The site on this target, a DUF2203 domain-containing protein from a Halobacteriovoraceae bacterium, posed a mixed chemical problem. Its helices present leucines and other nonpolar side chains among glutamates, lysines and an arginine, so a binder has to cover greasy surface while accommodating charges of both signs.

Target sequence: MELNVHNIYHLNHEKKFTEDEAYELVNLLHAITPKTRNKINSLNTQLENHKFDNTRSEEIQNELNTLIHKWSEKVRRLGGIPLALYKVRIPAEQGYYIWEFPKADIEFFS

The starting design was a 79-residue helical minibinder: MKLKSARTLLEMLLKLFKGDDDDPEDLKHYIDIILQFIKKFKKELKGVEDEEEKEEIKEIMSLAFKAIKKLEKKIKKKQ

This is the structural model for those sequences.
Amino acid sequence: MELNVHNIYHLNHEKKFTEDEAYELVNLLHAITPKTRNKINSLNTQLENHKFDNTRSEEIQNELNTLIHKWSEKVRRLGGIPLALYKVRIPAEQGYYIWEFPKADIEFFS
Amino acid sequence: MKLKSARTLLEMLLKLFKGDDDDPEDLKHYIDIILQFIKKFKKELKGVEDEEEKEEIKEIMSLAFKAIKKLEKKIKKKQ
Repeated sequence: MELNVHNIYHLNHEKKFTEDEAYELVNLLHAITPKTRNKINSLNTQLENHKFDNTRSEEIQNELNTLIHKWSEKVRRLGGIPLALYKVRIPAEQGYYIWEFPKADIEFFS
Repeated sequence: MKLKSARTLLEMLLKLFKGDDDDPEDLKHYIDIILQFIKKFKKELKGVEDEEEKEEIKEIMSLAFKAIKKLEKKIKKKQ
């Protein structure tokens, strides 16, 4: 009997959420995401103010990339899959949920 | 809120703290989230009479307060 690498990988790396658990994850994401959004919005304003200063603009862009990476790592730590800034896939037994900040609800796909 | 959902949410919060790169403001925010969880959990489970559920509530509350203490320790290390 040959084991499929994808089957082994799933057993080791992916939690499957129930609908109730997915909503609890979304509640937690609603609690943590606004701080990231506020910092990113502030940095975007600073980037606009320094758009002709190459050194300062590069520093601001690096800070933005760091914030996005940190938010994405928080999502992964919680068992979600960050598809984009503010967009998360939540694995389920028979499909997955999609959530986008700041929506309260989730969509199920199979 | 069901006890299974409350335990799941707390376990997710504990996973959130495992990163060492969070700044003190983020750690203080996590403490606030746990405190709000404690308030909501106490309110929603008020009047629970089953002894087995009462013991699970005590365990969940103990874990939540231990998490706060760990976060306070992390904040102190970062000055």

All the complexes described here were modeled, and every binding outcome is a prediction drawn from those models, with nothing measured.

At the outset, the binder's first helix laid Leu9, Met12, Leu13 and Leu16 across a patch that included the target's Leu25, Leu28 and Leu78. The following loop and second helix supplied Asp22, Glu25 and Asp26, which paired with the target's Arg77, Lys35 and Lys74, respectively. Each round made replacements in the template, the best design so far, and was judged against it.

Round 1 tried M12L+Y30D, which scored far below the template. The binder's Met12 had rested on the target's Phe17, Glu24 and Leu25, while Tyr30, in the second helix, had grazed the target's Lys74. The variant could not be placed reliably, leaving the responsible replacement unclear.

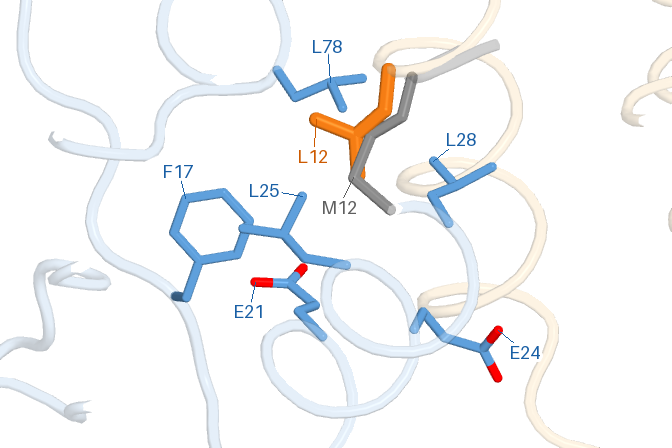
M12L near the target's Phe17, Glu24 and Leu25, with the old side chain in gray, the new one in orange and target residues in blue. Dashes in these pictures mark polar contacts in a single prediction; some don't hold up in repeat predictions, and the text doesn't count them.

In round 2, S5A+E25M was predicted to be deleterious. In the first helix, Ala5 touched the target's Asp20 and Glu21 where serine had touched Glu24. Met25 gave up a salt bridge and a backbone hydrogen bond to the target's Lys35, and the binder's His29 also lost that lysine. Removing the charge pair was a plausible cost.

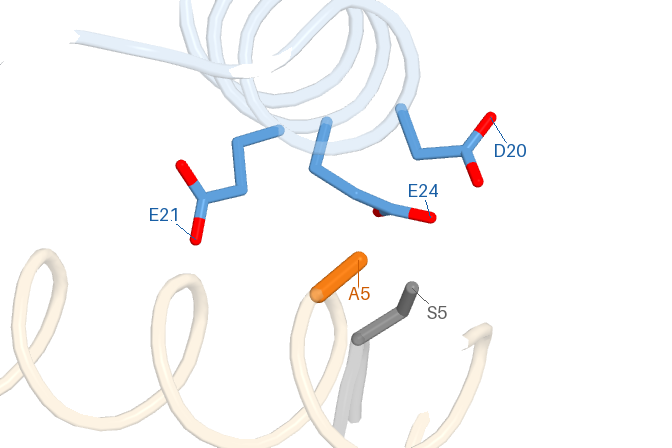
S5A beside the target's Asp20, Glu21 and Glu24.

Round 3 brought K15L+I34T, and the variant was expected to be a much stronger binder, so it became the template. The contacts did not explain why. Position 15, in the first helix, only brushed the target's Arg77 before and after, and position 34, in the second, had no lasting contact. Removing a positive charge near the arginine may have helped, but neither replacement was tested alone.

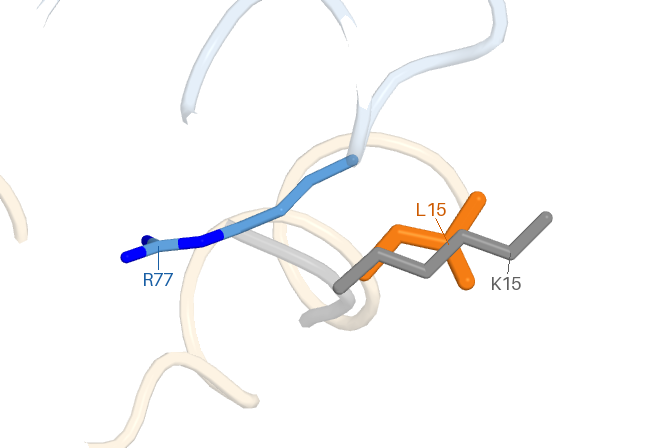
K15L next to the target's Arg77.

L16I+E25G, in round 4, was computed to be strongly unfavorable. Ile16 kept the backbone hydrogen bond to the target's Arg77 but traded packing on Lys74 for Leu28, Ile32 and Leu78. Gly25 retained its backbone bond to the target's Lys35 while losing salt bridges to Lys35 and Lys39. The new nonpolar contacts apparently could not offset those losses, and glycine may also have loosened the helix.

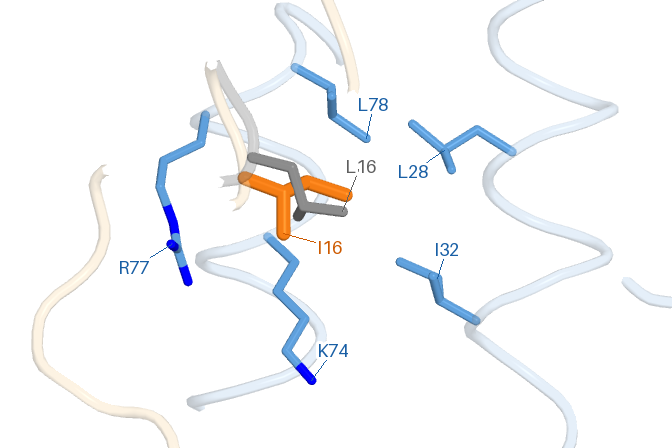
L16I among the target's Leu28, Ile32, Lys74, Arg77 and Leu78.

Round 5 tested S5G alone, which was predicted to be neutral, and the template stayed as it was. Serine and glycine both merely skimmed the target's Glu24, suggesting that the hydroxyl contributed little.

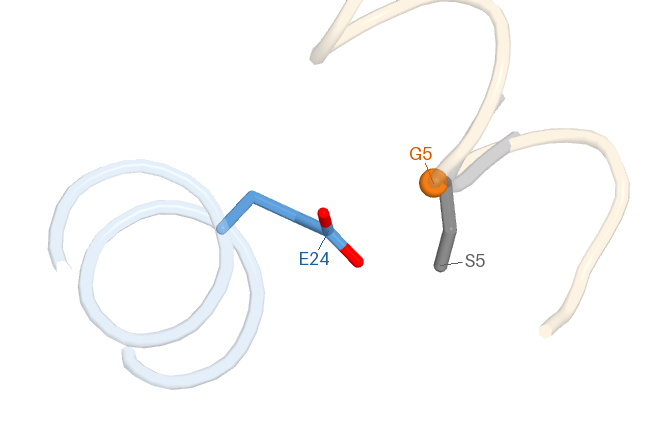
S5G beside the target's Glu24.

The pair in round 6, L9M+Y30H, scored below the template. Met9 settled against the target's Glu24 and Leu28, which leucine had hardly reached. His30 kept a faint contact with the target's Lys74 but lacked the tyrosine's touch on Arg77. One position gained contact and the other lost it, and this round could not separate their effects.

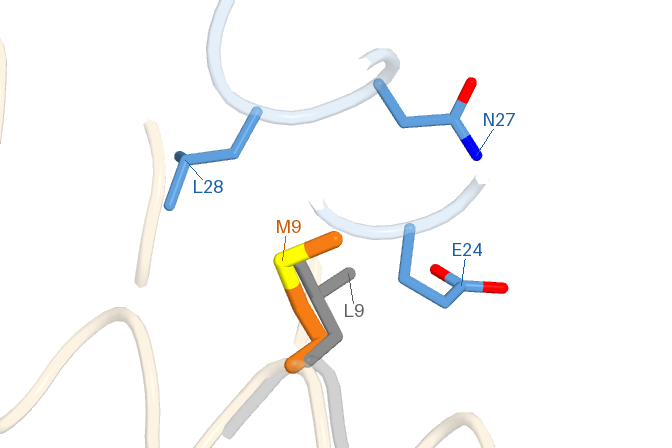
L9M near the target's Glu24, Asn27 and Leu28.

With E25Q+D26Y, round 7 gave what was expected to be a much weaker binder. Gln25 lost the salt bridges to the target's Lys35 and Lys39. Tyr26 abandoned the target's Lys74 to pack on Lys35 and hydrogen-bond with Thr36, and the binder's Leu16 and Asp22 both lost their bonds to the target's Arg77. Other binder aspartates found lysines, but these seemed poor substitutes for the original pairings.

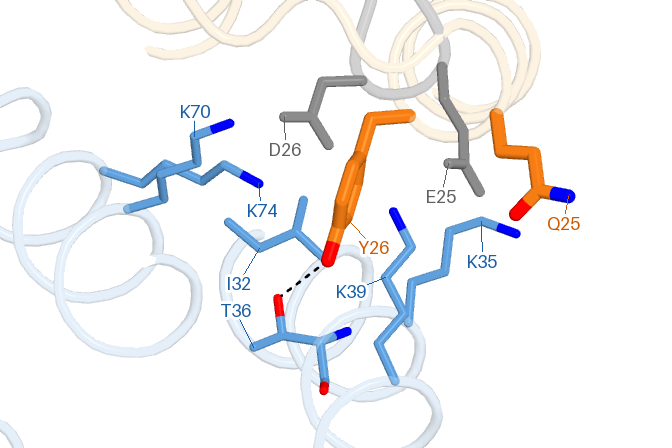
D26Y and E25Q with the target's Lys35, Thr36, Lys39 and Lys74.

Round 8 combined S5H+L16M+D26Y and was predicted to be highly deleterious. No dependable binding arrangement emerged. The binder's Leu16 and Asp26 had both engaged the target's Lys74, by packing and by charge, so changing them together may have mattered more than disturbing Ser5's light contact.

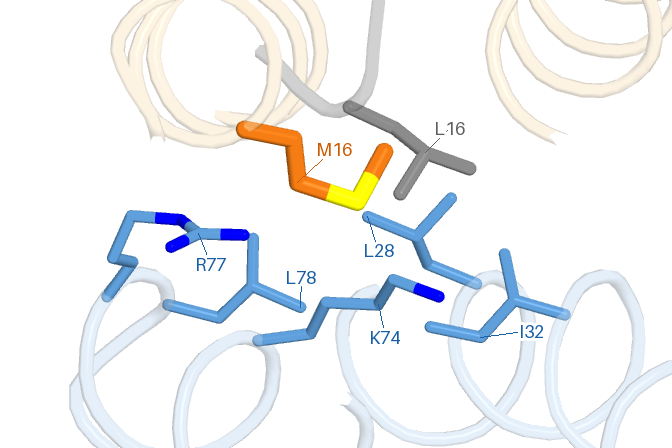
L16M near the target's Leu28, Lys74, Arg77 and Leu78.

Next, in round 9, L16K+D21Q+D26E scored far below the template. Its position on the target was too uncertain to read contacts from. Lysine at 16 would have brought positive charge toward the target's Lys74 and Arg77, a likely liability. The variant also neutralized the loop's Asp21, near the target's Lys70, and lengthened the acid at 26.

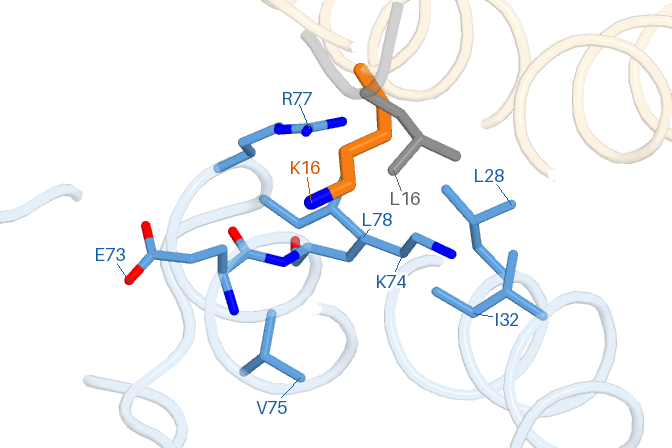
L16K laid onto the template's pose, near the target's Lys74, Arg77 and Leu78.

M12Y+L16K+G19Q was computed to be very unfavorable in round 10. Here too the model found no convincing placement. A rigid ring replaced the methionine that had fitted against the target's Phe17, Glu21, Glu24 and Leu25, while lysine at 16 and a larger loop residue at 19 were introduced near the target's Arg77. Crowding or repulsion could have been responsible.

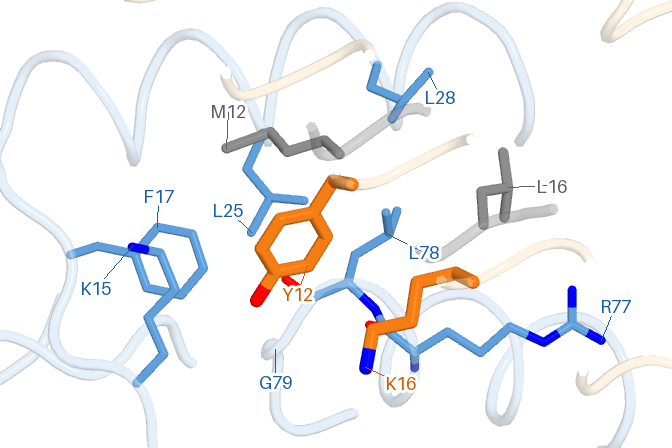
M12Y and L16K laid onto the template's pose, with the target's Phe17, Leu25, Arg77 and Leu78.

Round 11 made D26E+Y30T, yielding a design expected to bind much more weakly. Glu26 preserved the salt bridge to the target's Lys74, but Thr30 made no steady contact. The binder's Leu16 and Asp22 lost their bonds to the target's Arg77, and Glu25 no longer packed on the target's Lys35. Keeping the charge was evidently not enough, perhaps because tyrosine helped to organize this region.

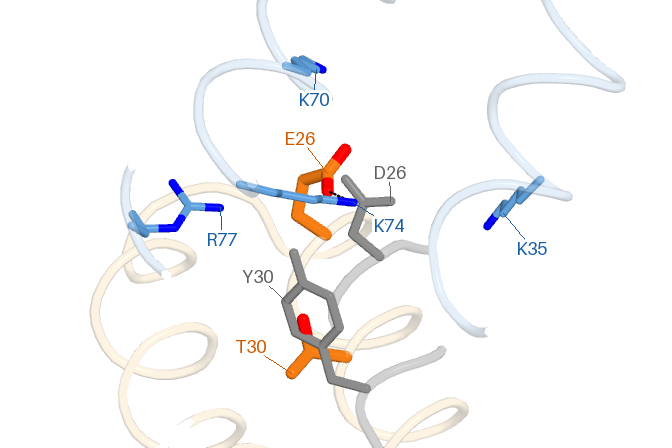
D26E and Y30T near the target's Lys35, Lys70, Lys74 and Arg77.

For round 12, T8I+L16Y+D22N was predicted to be severely deleterious. The complex was not modeled with confidence. Thr8, in the first helix, had lain against the target's Glu21 and Glu24, and Leu16 and Asp22 had both bonded to the target's Arg77. Asparagine could not supply the aspartate's charge, but any of the replacements might have done harm.

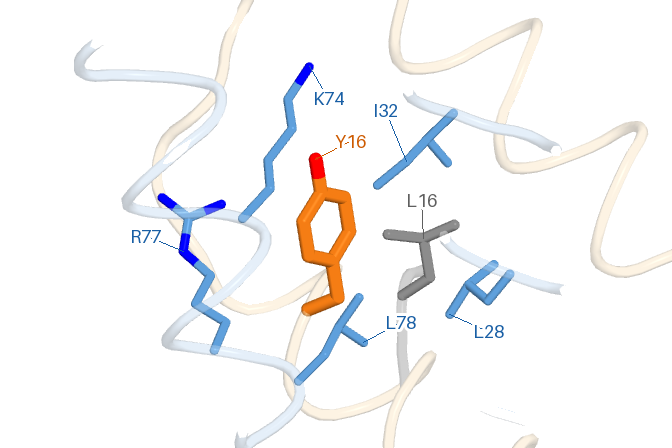
L16Y near the target's Leu28, Lys74, Arg77 and Leu78.

Round 13 isolated L16Y, which scored far below the template. This replacement alone was enough to leave the binder without a credible placement. Leucine had packed on the target's Lys74 while its backbone bonded to Arg77, and a large ring with a polar tip probably did not fit that space.

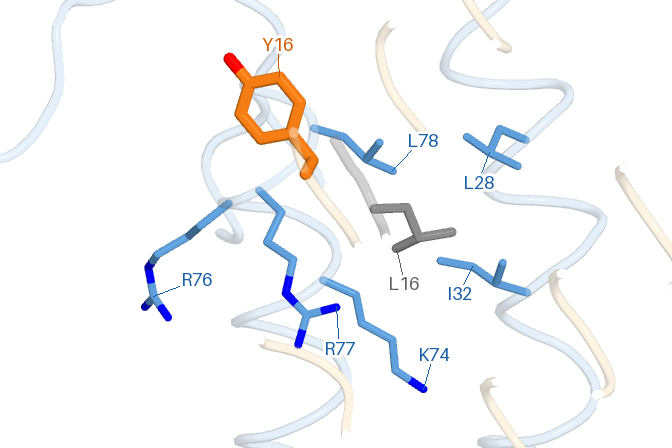
L16Y laid onto the template's pose, among the target's Leu28, Ile32, Lys74, Arg77 and Leu78.

In round 14, S5D+D26T was computed to be markedly unfavorable. Asp5 put negative charge close to the target's Asp20 and Glu24, while Thr26 lost the salt bridge to the target's Lys74. The binder's Asp23 also parted from the target's Lys70. Added repulsion and lost attraction probably acted together.

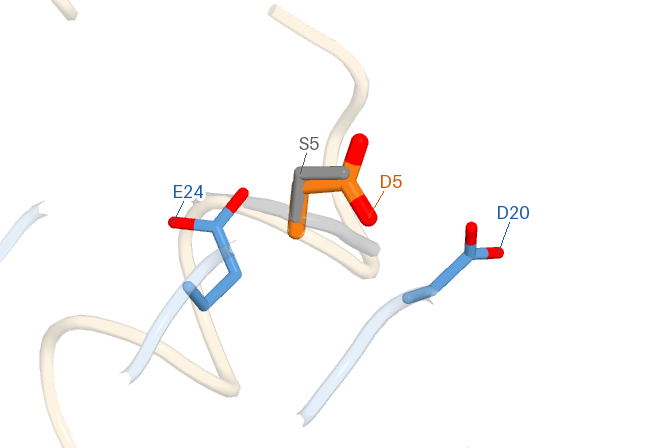
S5D beside the target's Asp20 and Glu24.

Round 15 took L9M by itself. It was predicted to be beneficial and was carried into the template. The longer, flexible methionine again packed on the target's Glu24 and Leu28, and the binder's Ser5 gained firmer contact with that glutamate. Since the same replacement had lost in round 6 on the same template, Y30H was the likely cause of that earlier setback.

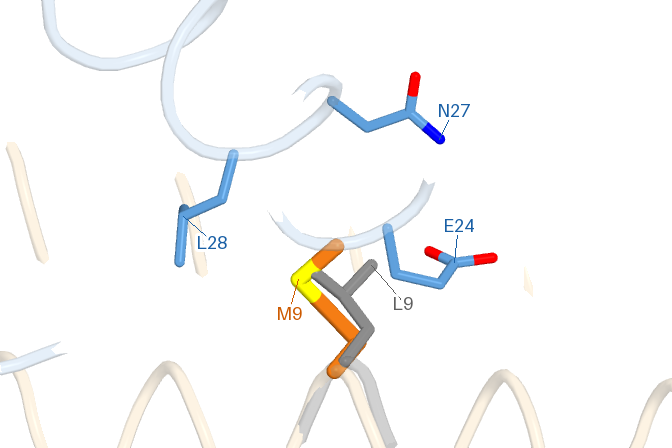
L9M near the target's Glu24, Asn27 and Leu28.

M12L+D23T+I75V scored above the template in round 16, and all three replacements were kept. Leu12 held the target's Glu24 and Leu25 and added Leu78, while the binder's Phe37 came to rest on the target's Asn27 and Leu28. The loop's Thr23 gave up a salt bridge to the target's Lys70, and the binder's His29 lost a hydrogen bond to the backbone of the target's Ala31. Position 75, in the third helix, stayed out of contact. Better nonpolar packing may have outweighed the polar losses, though no replacement could be credited alone. The result also cast suspicion on Y30D in round 1.

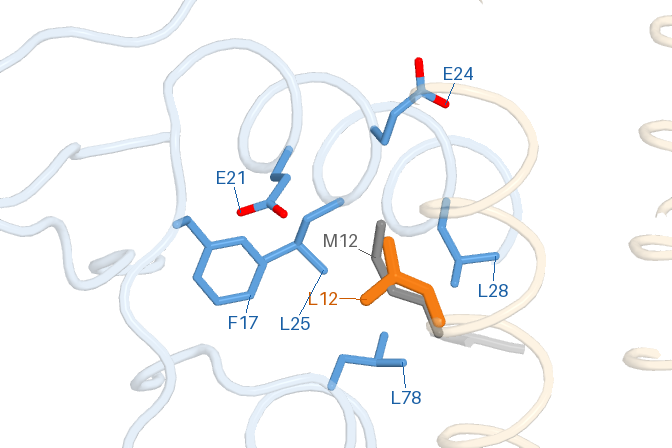
M12L among the target's Glu24, Leu25, Leu28 and Leu78.

The single replacement of round 17, L12I, was expected to make a far weaker binder. Ile12 kept the target's Leu78 and reached Leu28, but let go of Glu24 and Leu25. The binder's Thr8, Leu16 and Asp26 lost contact with the target's Glu24, Ile32 and Lys70, respectively. Isoleucine branches closer to the backbone than leucine, and that shape appeared to unsettle the surrounding fit.

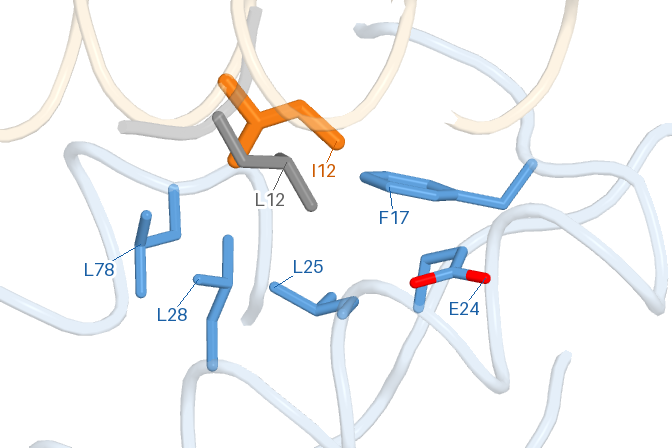
L12I with the target's Glu24, Leu25, Leu28 and Leu78.

Round 18 introduced K2S+L13K, computed to be unfavorable. Position 2, at the binder's N-terminal end, had no steady contact in either form. Lys13 still lay on the target's Leu28, but the binder's Met9 lost that leucine, Ser5 slipped off the target's Glu24, and Asp26 lost the target's Lys70. A charge on the nonpolar patch was the likelier culprit.

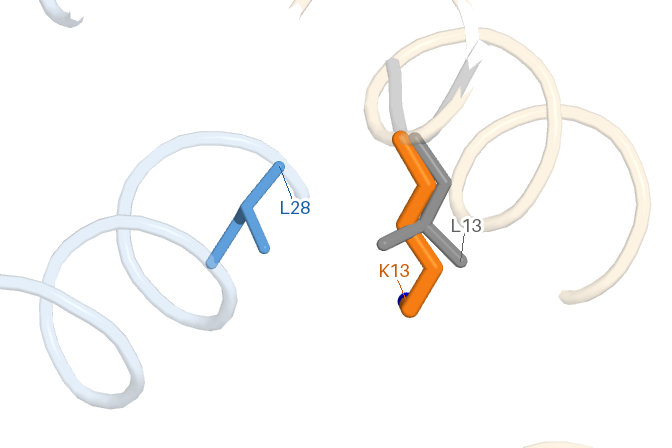
L13K beside the target's Leu28.

In round 19, L15A was predicted to be neutral, so leucine remained. Both side chains only grazed the target's Arg77 and Leu78, and the binder's Ser5 lost its packing on the target's Glu24 at no clear cost. The gain in round 3 therefore probably owed little to leucine's bulk.

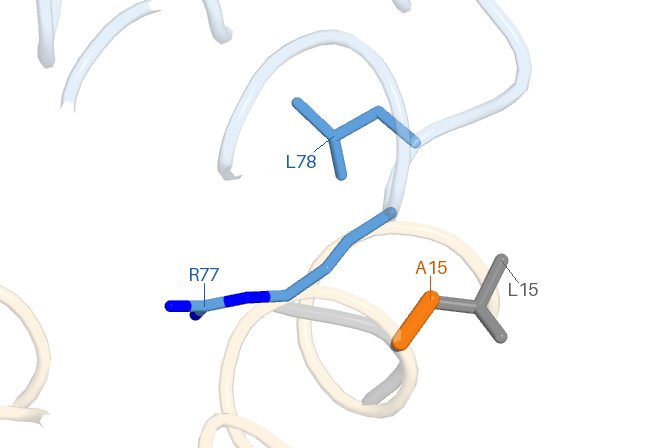
L15A near the target's Arg77 and Leu78.

The best design overall came from round 16 and carried L9M+M12L+K15L+D23T+I34T+I75V. It was expected to be a much stronger binder than the starting design, and its interface was modeled with confidence.

Final sequence: MKLKSARTMLELLLLLFKGDDDTPEDLKHYIDITLQFIKKFKKELKGVEDEEEKEEIKEIMSLAFKAIKKLEKKVKKKQ

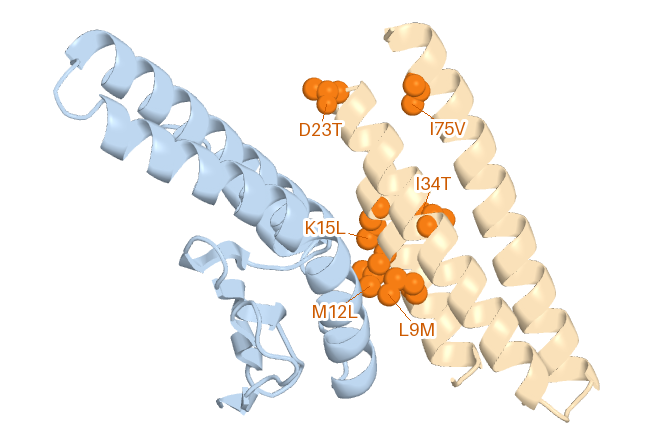
The final complex, with the target in pale blue, the binder in pale orange and side chains that differ from the start as orange spheres.

For this target, the predictions favored a closely fitted nonpolar face on the binder's first helix: methionine at 9 and leucine at 13 over the target's Leu28, leucine at 12 against its Leu25 and Leu78, and leucine at 16 between its Ile32 and Lys74, with a backbone bond to Arg77. Shape mattered, since isoleucine at 12 and tyrosine at 16 were each very costly alone. The binder's His29, Ile33 and Phe37 extended the packing along the target's helix from Asn27 to Lys35.

Around that face, the predictions favored acids opposite the target's basic residues: Asp22 for Arg77, Glu25 for Lys35 and Lys39, and Asp26 for Lys70 and Lys74. They also favored keeping the binder's Tyr30, which in the final model packed on the target's Lys74 and hydrogen-bonded to Arg77. Every variant that altered one of these four positions lost, although each carried other replacements too. Binder positions 5 and 15 tolerated smaller, uncharged side chains. On similarly combined evidence, the predictions argued against an acid at 5, beside the target's own acids, and against lysine at 13 or 16, on the nonpolar face.